Scientist: The target is a DUF1801 domain-containing protein from Bacteroidota, possibly just one domain of it: MASSKPQTIDDYMAAFPQSTQQAMQVVRDTIHSALPGLEETISYAIPAFKSKGKCLVYFAGYKTHVGMYPVPTAHPALSKAYEGYKTSGKGAVQFPLNKKMPVALIKKTVKLMYVEQLQKLKG

The starting binder is a nanobody: QVQLQESGGGLVQAGGSLRLSCAASGHIDDVSVMGWFRQAPGKEREFVGAIILLPGSTSYADSVKDRFTISRDNAKNTVYLEMNNLKPEDTAVYYCAAGWVNSDYFSDPSNINYWGQGTQVTVSS

Backbone model:
């Protein structure tokens, strides 16, 4: 676990059990499918996706879940869908490893986050 | 490289409070978790608590859970440990810690990538 700092999302995921890697790969692929053209990076030692030089969304592996942040779970378009998931109130969502990754919800979420990020840049 | 510098240690009577600070500098984007460990004389270094830098969630050892609070000032790259209702058994050298492992593995000192020099906390009865 502490042998070296991850440099790529592949490096990061390789340190986890195969089932966790598979779940993270679904999240990674889903983000790319929702928003083609995002750049992969590592920030705060975890996977991140950048748009226009700024990180839009992060994900991380844990023993029992994949975390994604910063998710606007209180947004009217998302709040009901996220009632069944553990959240931190600080924009973190936990996707349990014992269930399939919610591809449609993740797509909807990151598209909304992208629209909100564009609105902040237009200021 | 990340450098960690603790401050705020000292002598306090049982029931009292102290606030420790850990200032982080260098390549701070290289770590995902910061936190605190402590080592009493003749004992192994033990986990006290941690904060995940994104999204800011905290976790604590059972022995300190309702008495200690970790917070972060993002603008200063500083993590704090507020210690309340201190007991003589809290006497130890307190170490700031940081690493790129996630919080599930942070409680094991062998997984820590960066350590501070430590600050003494002494709780008198």
């Amino acid at each position: 676990m502490a042998s070296s700092k991850p440099q790529t999302i592949d490096d990061y995921m390789a340190a986890f059990p195969q089932s966790t890697q598979q779940a993270m790969q679904v999240v990674r692929d889903t983000i790319h499918s929702a928003l083609p053209g995002l750049e992969e990076t590592i920030s705060y030692a975890i996977p991140a996706f950048k748009s226009k030089g700024k990180c839009l969304v992060y994900f991380a592996g844990y023993k029992t879940h994949v975390g994604m942040y910063p998710v606007p779970t209180a947004h009217p378009a998302l709040s009901k869908a996220y009632e069944g998931y553990k959240t931190s109130g600080k924009g973190a969502v936990q996707f349990p490893l014992n269930k399939k990754m919610p591809v449609a919800l993740i797509k909807k979420t990151v598209k909304l986050m992208y629209v909100e990020q564009l609105q902040k840049l237009k200021g | 490289q990340v450098q960690l510098q603790e401050s705020g240690g000292g002598l306090v009577q049982a029931g009292g409070s102290l606030r420790l600070s850990c200032a982080a500098s260098g390549h701070i984007d290289d770590v995902s978790v910061m936190g605190w460990f402590r080592q009493a004389p003749g004992k192994e270094r033990e986990f006290v608590g941690a904060i995940i830098l994104l999204p800011g969630s905290t976790s604590y050892a059972d022995s300190v859970k309702d008495r200690f609070t970790i917070s972060r000032d993002n603008a200063k790259n500083t993590v704090y440990l507020e210690m309340n209702n201190l007991k003589p058994e809290d006497t130890a050298v307190y170490y700031c810690a940081a690493g790129w492992v996630n919080s599930d593995y942070f409680s094991d000192p062998s997984n820590i990538n960066y350590w501070g020099q430590g600050t003494q906390v002494t709780v008198s009865s």

How does it sit?

Colleague: All structures and binding effects here are computed, not measured, and numbering is sequential along each chain. In CDR1, D29 pairs backbones with target Y44 and A45, and D30 forms a salt bridge with target K5. CDR2 lies against target Y44, Y58, Y62 and Y69. CDR3 reaches the target's N-terminus and its G61 to K63 stretch.

Scientist: Are I52E and S57D mutations I'd regret ordering, binding-wise?

Colleague: No, predicted binding improves. E52 keeps isoleucine's packing against target Y62 and adds a hydrogen bond to it. S57 only grazed target S88, whereas D57 hydrogen-bonds to it. Either new bond could explain the gain. This design becomes the parent sequence.

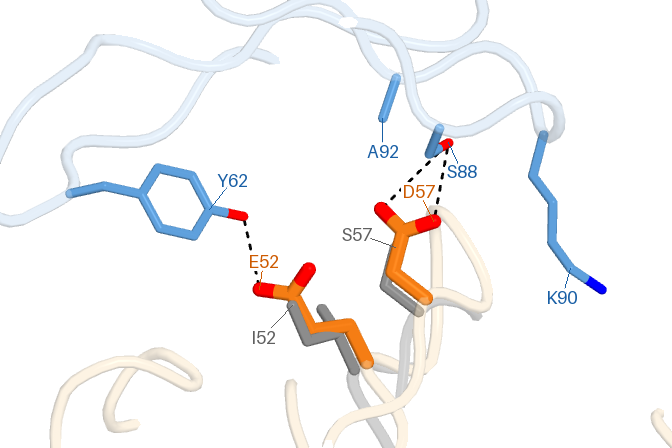
S57D and I52E near target Y62, S88 and K90, with old side chains gray, new ones orange and target residues blue. Each close-up shows one of several predicted models, with close polar atoms joined by dashes; the description keeps to bonds found in a majority of the models.

Scientist: Do D29T, P55G and D57E impair binding?

Colleague: No, predicted binding is about the same. T29 loses its hold on target S43 but keeps the backbone pairing, which needs no particular side chain. G55 gives up target Y69, and its backbone bonds to target S88 as E57 lets go, perhaps compensating. The parent sequence stays.

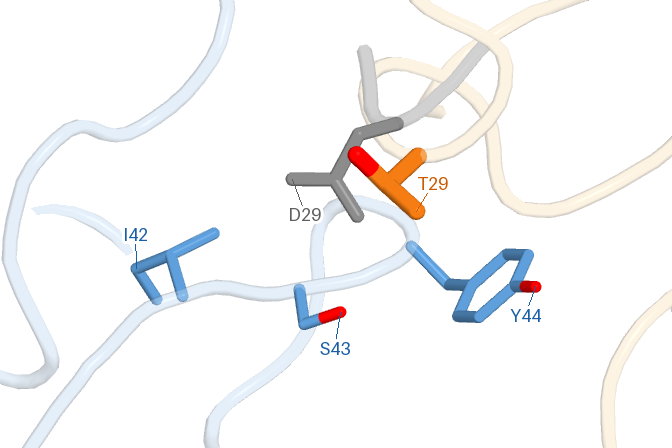
D29T beside target I42, S43 and Y44.

Scientist: I'm tempted to drop the design with S32N, L54I and N102V. Would I miss a better binder?

Colleague: Yes, keep it; it's predicted to bind better. N32 rests on target I46, which serine hardly reached. I54 touches the same target cluster as leucine: Y44, I46, Y58 and Y69. V102 loses a hydrogen bond to target G61's backbone but stays against Y62. Branched hydrophobic side chains plausibly suit these aromatic surfaces, though no mutation is isolated. All three enter the parent sequence.

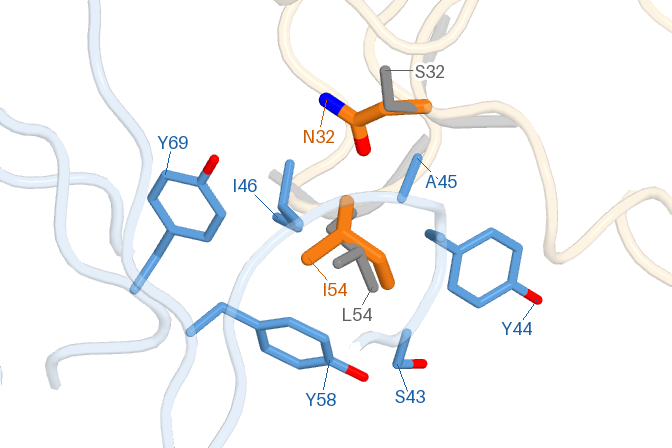
L54I and S32N among target Y44, I46, Y58 and Y69.

Scientist: Would I regret ordering D30T with N32S?

Colleague: Not really; predicted binding is about unchanged. T30 still lies against target K5, while restoring S32 loosens the contact with target I46. Binder D29 also releases target S43, so those contacts look dispensable. The parent sequence stands.

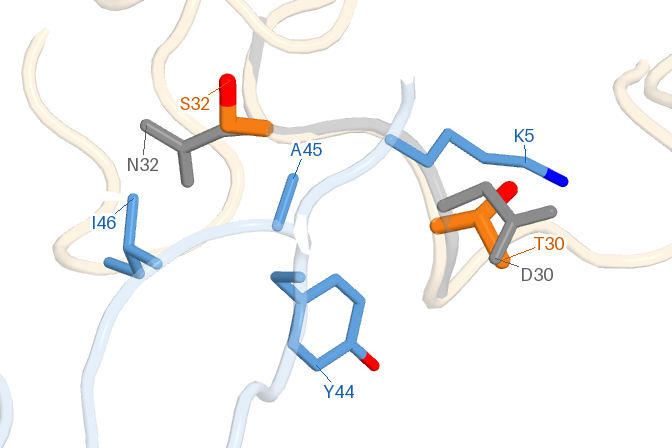
N32S and D30T near target K5, Y44, A45 and I46.

Scientist: Do V101T, D104E and Y105F impair binding?

Colleague: Yes, severely, in the prediction. V101 touched target M1, D104 and Y105 lay against target Y62 and K63, and D104 hydrogen-bonded to K63. None of the replacements holds a steady contact. Even conservative changes, taken together, seem to unseat this part of CDR3, so they aren't kept.

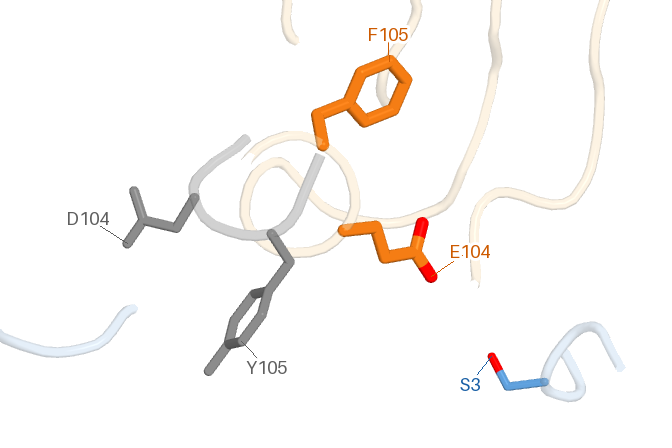
D104E and Y105F with target S3, the old binder laid onto the new pose.

Scientist: If I drop V31W with D57Q, am I missing a better binder?

Colleague: No, drop it; predicted binding declines. Tryptophan, for all its size, only brushes target Y44 and A45, as valine did. Q57 keeps the bond to target S88 but leaves K90. Losing a negative charge beside that lysine may contribute.

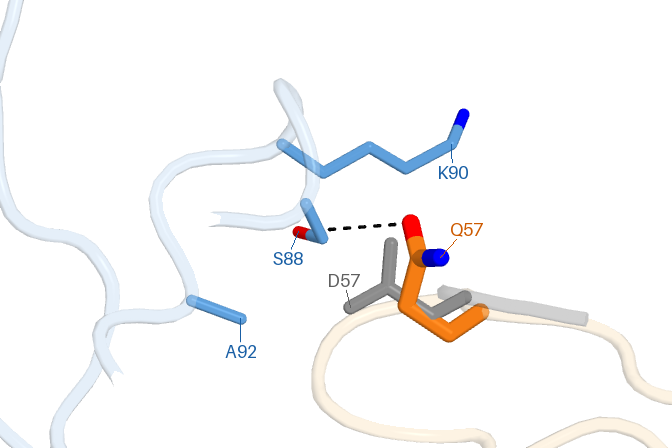
D57Q near target S88, K90 and A92.

Scientist: Is G56E with V101I an order I'd regret?

Colleague: Probably; predicted binding gets worse, so the parent sequence stays. E56 remains at the fringe of target K90, and I101 touches target M1 as valine did. The contacts don't explain the decline, though the loop may need glycine's backbone freedom.

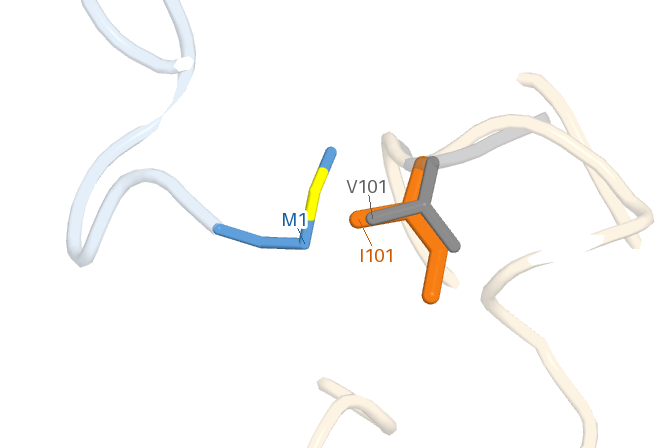
V101I beside target M1.

Scientist: Do D29V, D30T and G56Q hurt binding?

Colleague: Yes, predicted binding falls sharply, and no reliable pose emerges. In the parent sequence, D29 holds target S43 to A45, D30 touches K5, and G56 sits near K90. D30T was tolerated in another combination, which casts suspicion on valine at 29 or the loss of glycine at 56. None is kept.

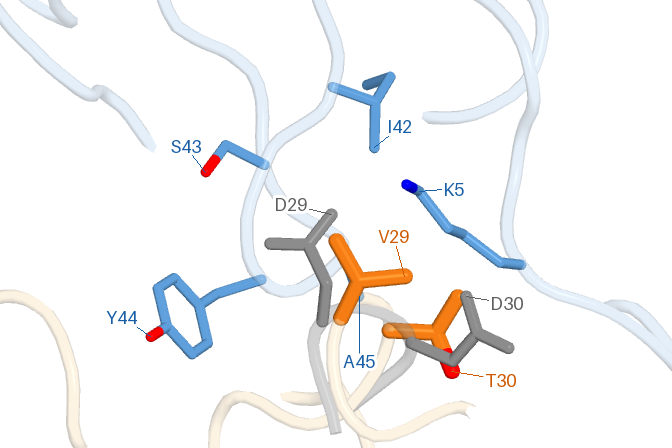
D29V and D30T near target K5, S43, Y44 and A45, the variant laid onto the earlier design's pose.

Scientist: I'm inclined to cut D57E with D104K. Would that cost me a better binder?

Colleague: No, cut it; it's predicted to bind worse. E57 retains target S88 but loses K90. K104 touches target K63 without aspartate's hydrogen bonds, and binder V102 and Y105 each lose a contact there. Putting one lysine against another is a plausible cause.

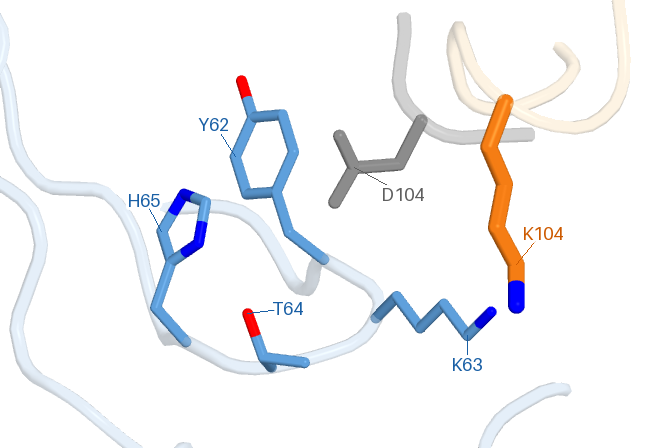
D104K beside target Y62, K63, T64 and H65.

Scientist: Would I regret I54F with V102N?

Colleague: Probably; predicted binding is far worse. F54 reaches target P70 but loses I46, so the ring may fit the cluster poorly. N102 regains its bond to target G61, which doesn't rescue the design. The parent sequence keeps isoleucine and valine.

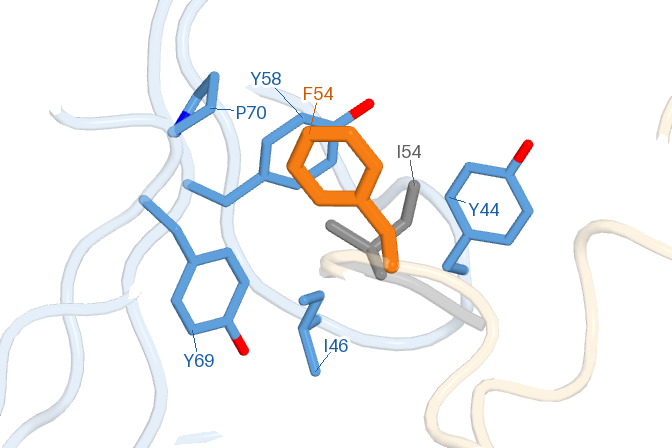
I54F among target Y44, I46, Y58, Y69 and P70.

Scientist: Do P55L and W100L impair binding?

Colleague: No, they improve it in the prediction. Proline touched only target Y69, while L55 also covers P70, K90, G91 and A92, and binder G56 gains a backbone bond to K90. L100 trades tryptophan's contacts with target A2 and S3 for K5 and A45, keeping S4. Leucine may fill both sites more snugly. Both join the parent sequence.

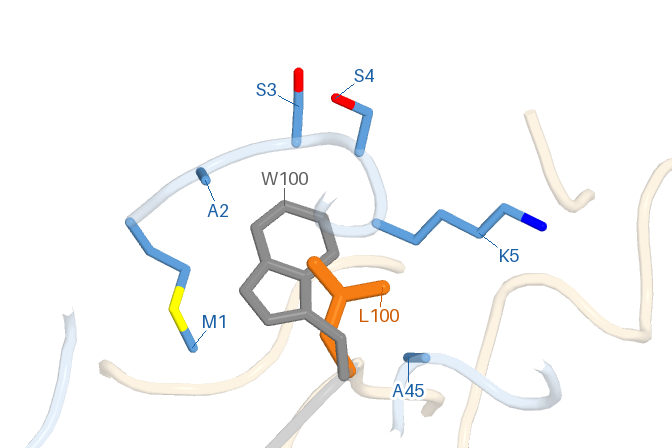
W100L near target M1 through K5 and A45.

Scientist: Would skipping D30S with L55F mean missing a better binder?

Colleague: No, skip it; predicted binding drops steeply. S30 loses the salt bridge to target K5. F55 shifts toward target I46, Y58 and A60, leaving P70, K90 and G91, and binder G56 loses its bond to K90. The ring touches more residues, but apparently at the cost of the loop's seating.

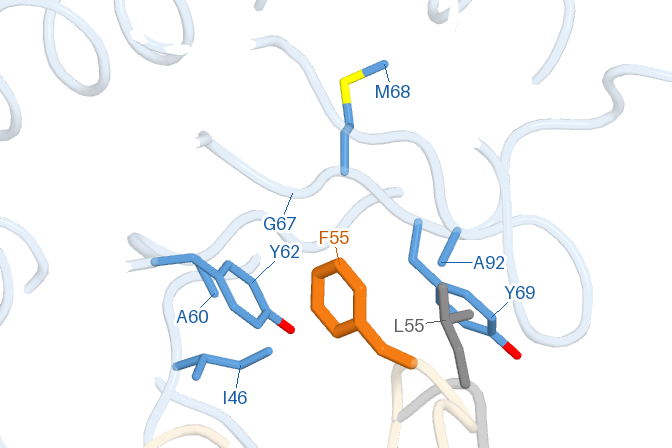
L55F among target I46, A60, Y69 and A92, the old binder laid onto the new pose.

Scientist: Would I be sorry to order L100I with S110N?

Colleague: Not really; predicted binding barely moves. I100 keeps leucine's contacts with target S4, K5 and A45 and adds A2, while neither residue at 110 steadily touches the target. The parent sequence is unchanged.

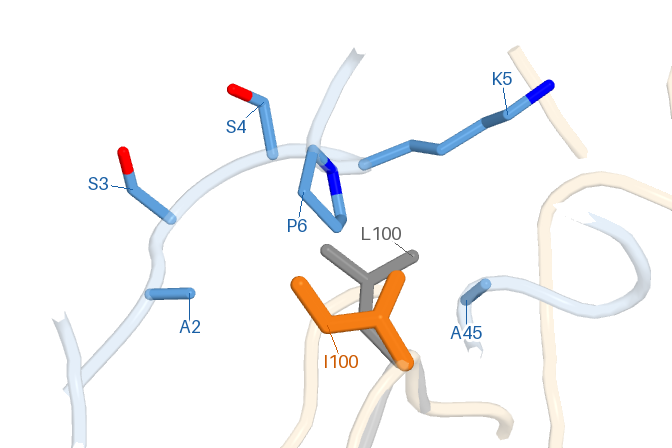
L100I near target A2, S4, K5 and A45.

Scientist: Do G56A and D104G weaken binding?

Colleague: Yes, heavily, by prediction, leaving no trustworthy pose. Glycine removes the side chain that lay against target Y62 and K63, and alanine may strain the backbone that bonded to target K90. Either could be responsible, and neither is kept.

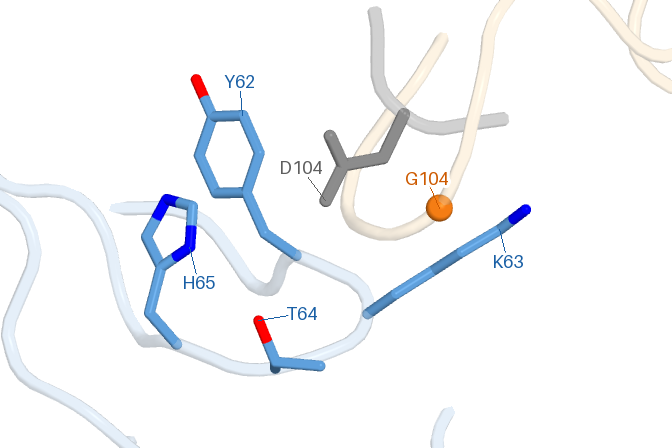
D104G near target Y62 and K63, the variant laid onto the earlier design's pose.

Scientist: Suppose I leave out L55F with D104E. Do I miss a better binder?

Colleague: No, leave it out; predicted binding is much worse. F55 keeps only target Y69 and A92. E104 still touches target Y62 and K63 but loses one hydrogen bond to K63. Both substitutions also appeared in other poor designs, suggesting that shape matters even when hydrophobicity or charge is conserved.

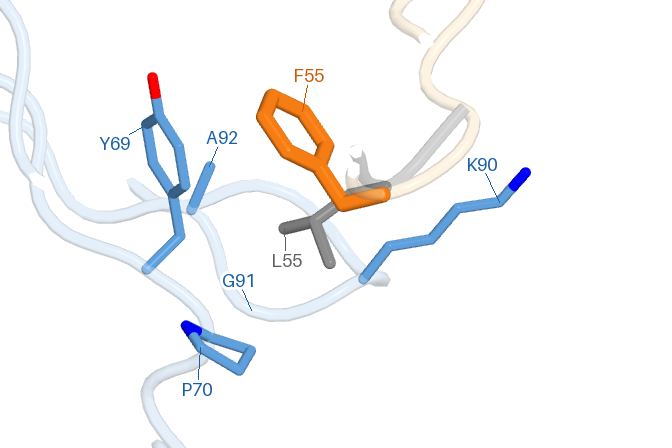
L55F beside target Y69, P70, K90, G91 and A92.

Scientist: Are L100V, Y105K and I112Y mutations I'd regret?

Colleague: Probably; predicted binding suffers greatly. The shorter V100 reaches only target A45, K105 loses tyrosine's packing on target Y62 and K63, and position 112 has no steady contact either way. Binder E52 and D57 also lose their hydrogen bonds, suggesting the disturbance spreads to CDR2.

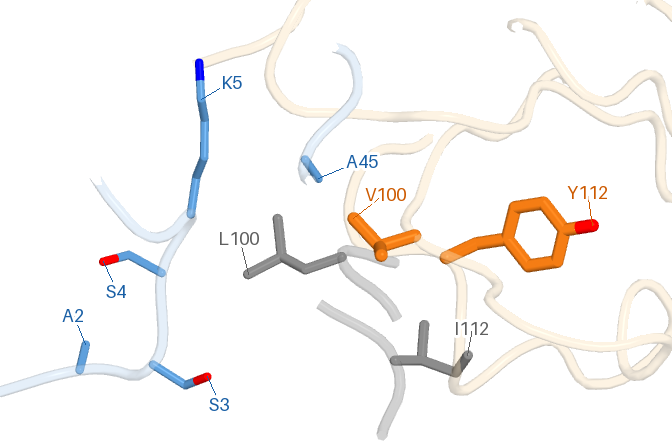
L100V and I112Y with target S4, K5 and A45.

Scientist: Which design is best overall?

Colleague: The one carrying S32N, I52E, L54I, P55L, S57D, W100L and N102V. It has a confidently modelled interface and is predicted to bind far better than the start: QVQLQESGGGLVQAGGSLRLSCAASGHIDDVNVMGWFRQAPGKEREFVGAIELILGDTSYADSVKDRFTISRDNAKNTVYLEMNNLKPEDTAVYYCAAGLVVSDYFSDPSNINYWGQGTQVTVSS

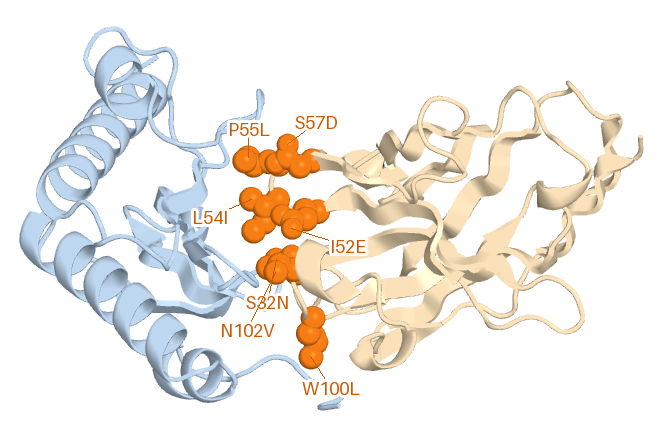
The final complex, target pale blue and binder pale orange, with side chains that differ from the start as orange spheres.

Scientist: So what does this target want from a binder?

Colleague: The predictions favor aliphatic side chains on its aromatic surfaces: binder I54 in the Y44, I46, Y58 and Y69 cluster, L55 between Y69 and A92, and V102 on Y62. Leucine or isoleucine at 100 suits target S4, K5 and A45. Around these, they favor binder E52 bonding to Y62, D57 bonding to S88, and D104 with Y105 holding Y62 and K63. In CDR1, D29 pairs backbones with target Y44 and D30 meets K5, though each tolerated threonine in one design.

Mutations came in groups, so individual blame is uncertain, but the predictions argue against phenylalanine at 54 or 55, shortening 100 to valine, and replacing G56, D104 or Y105.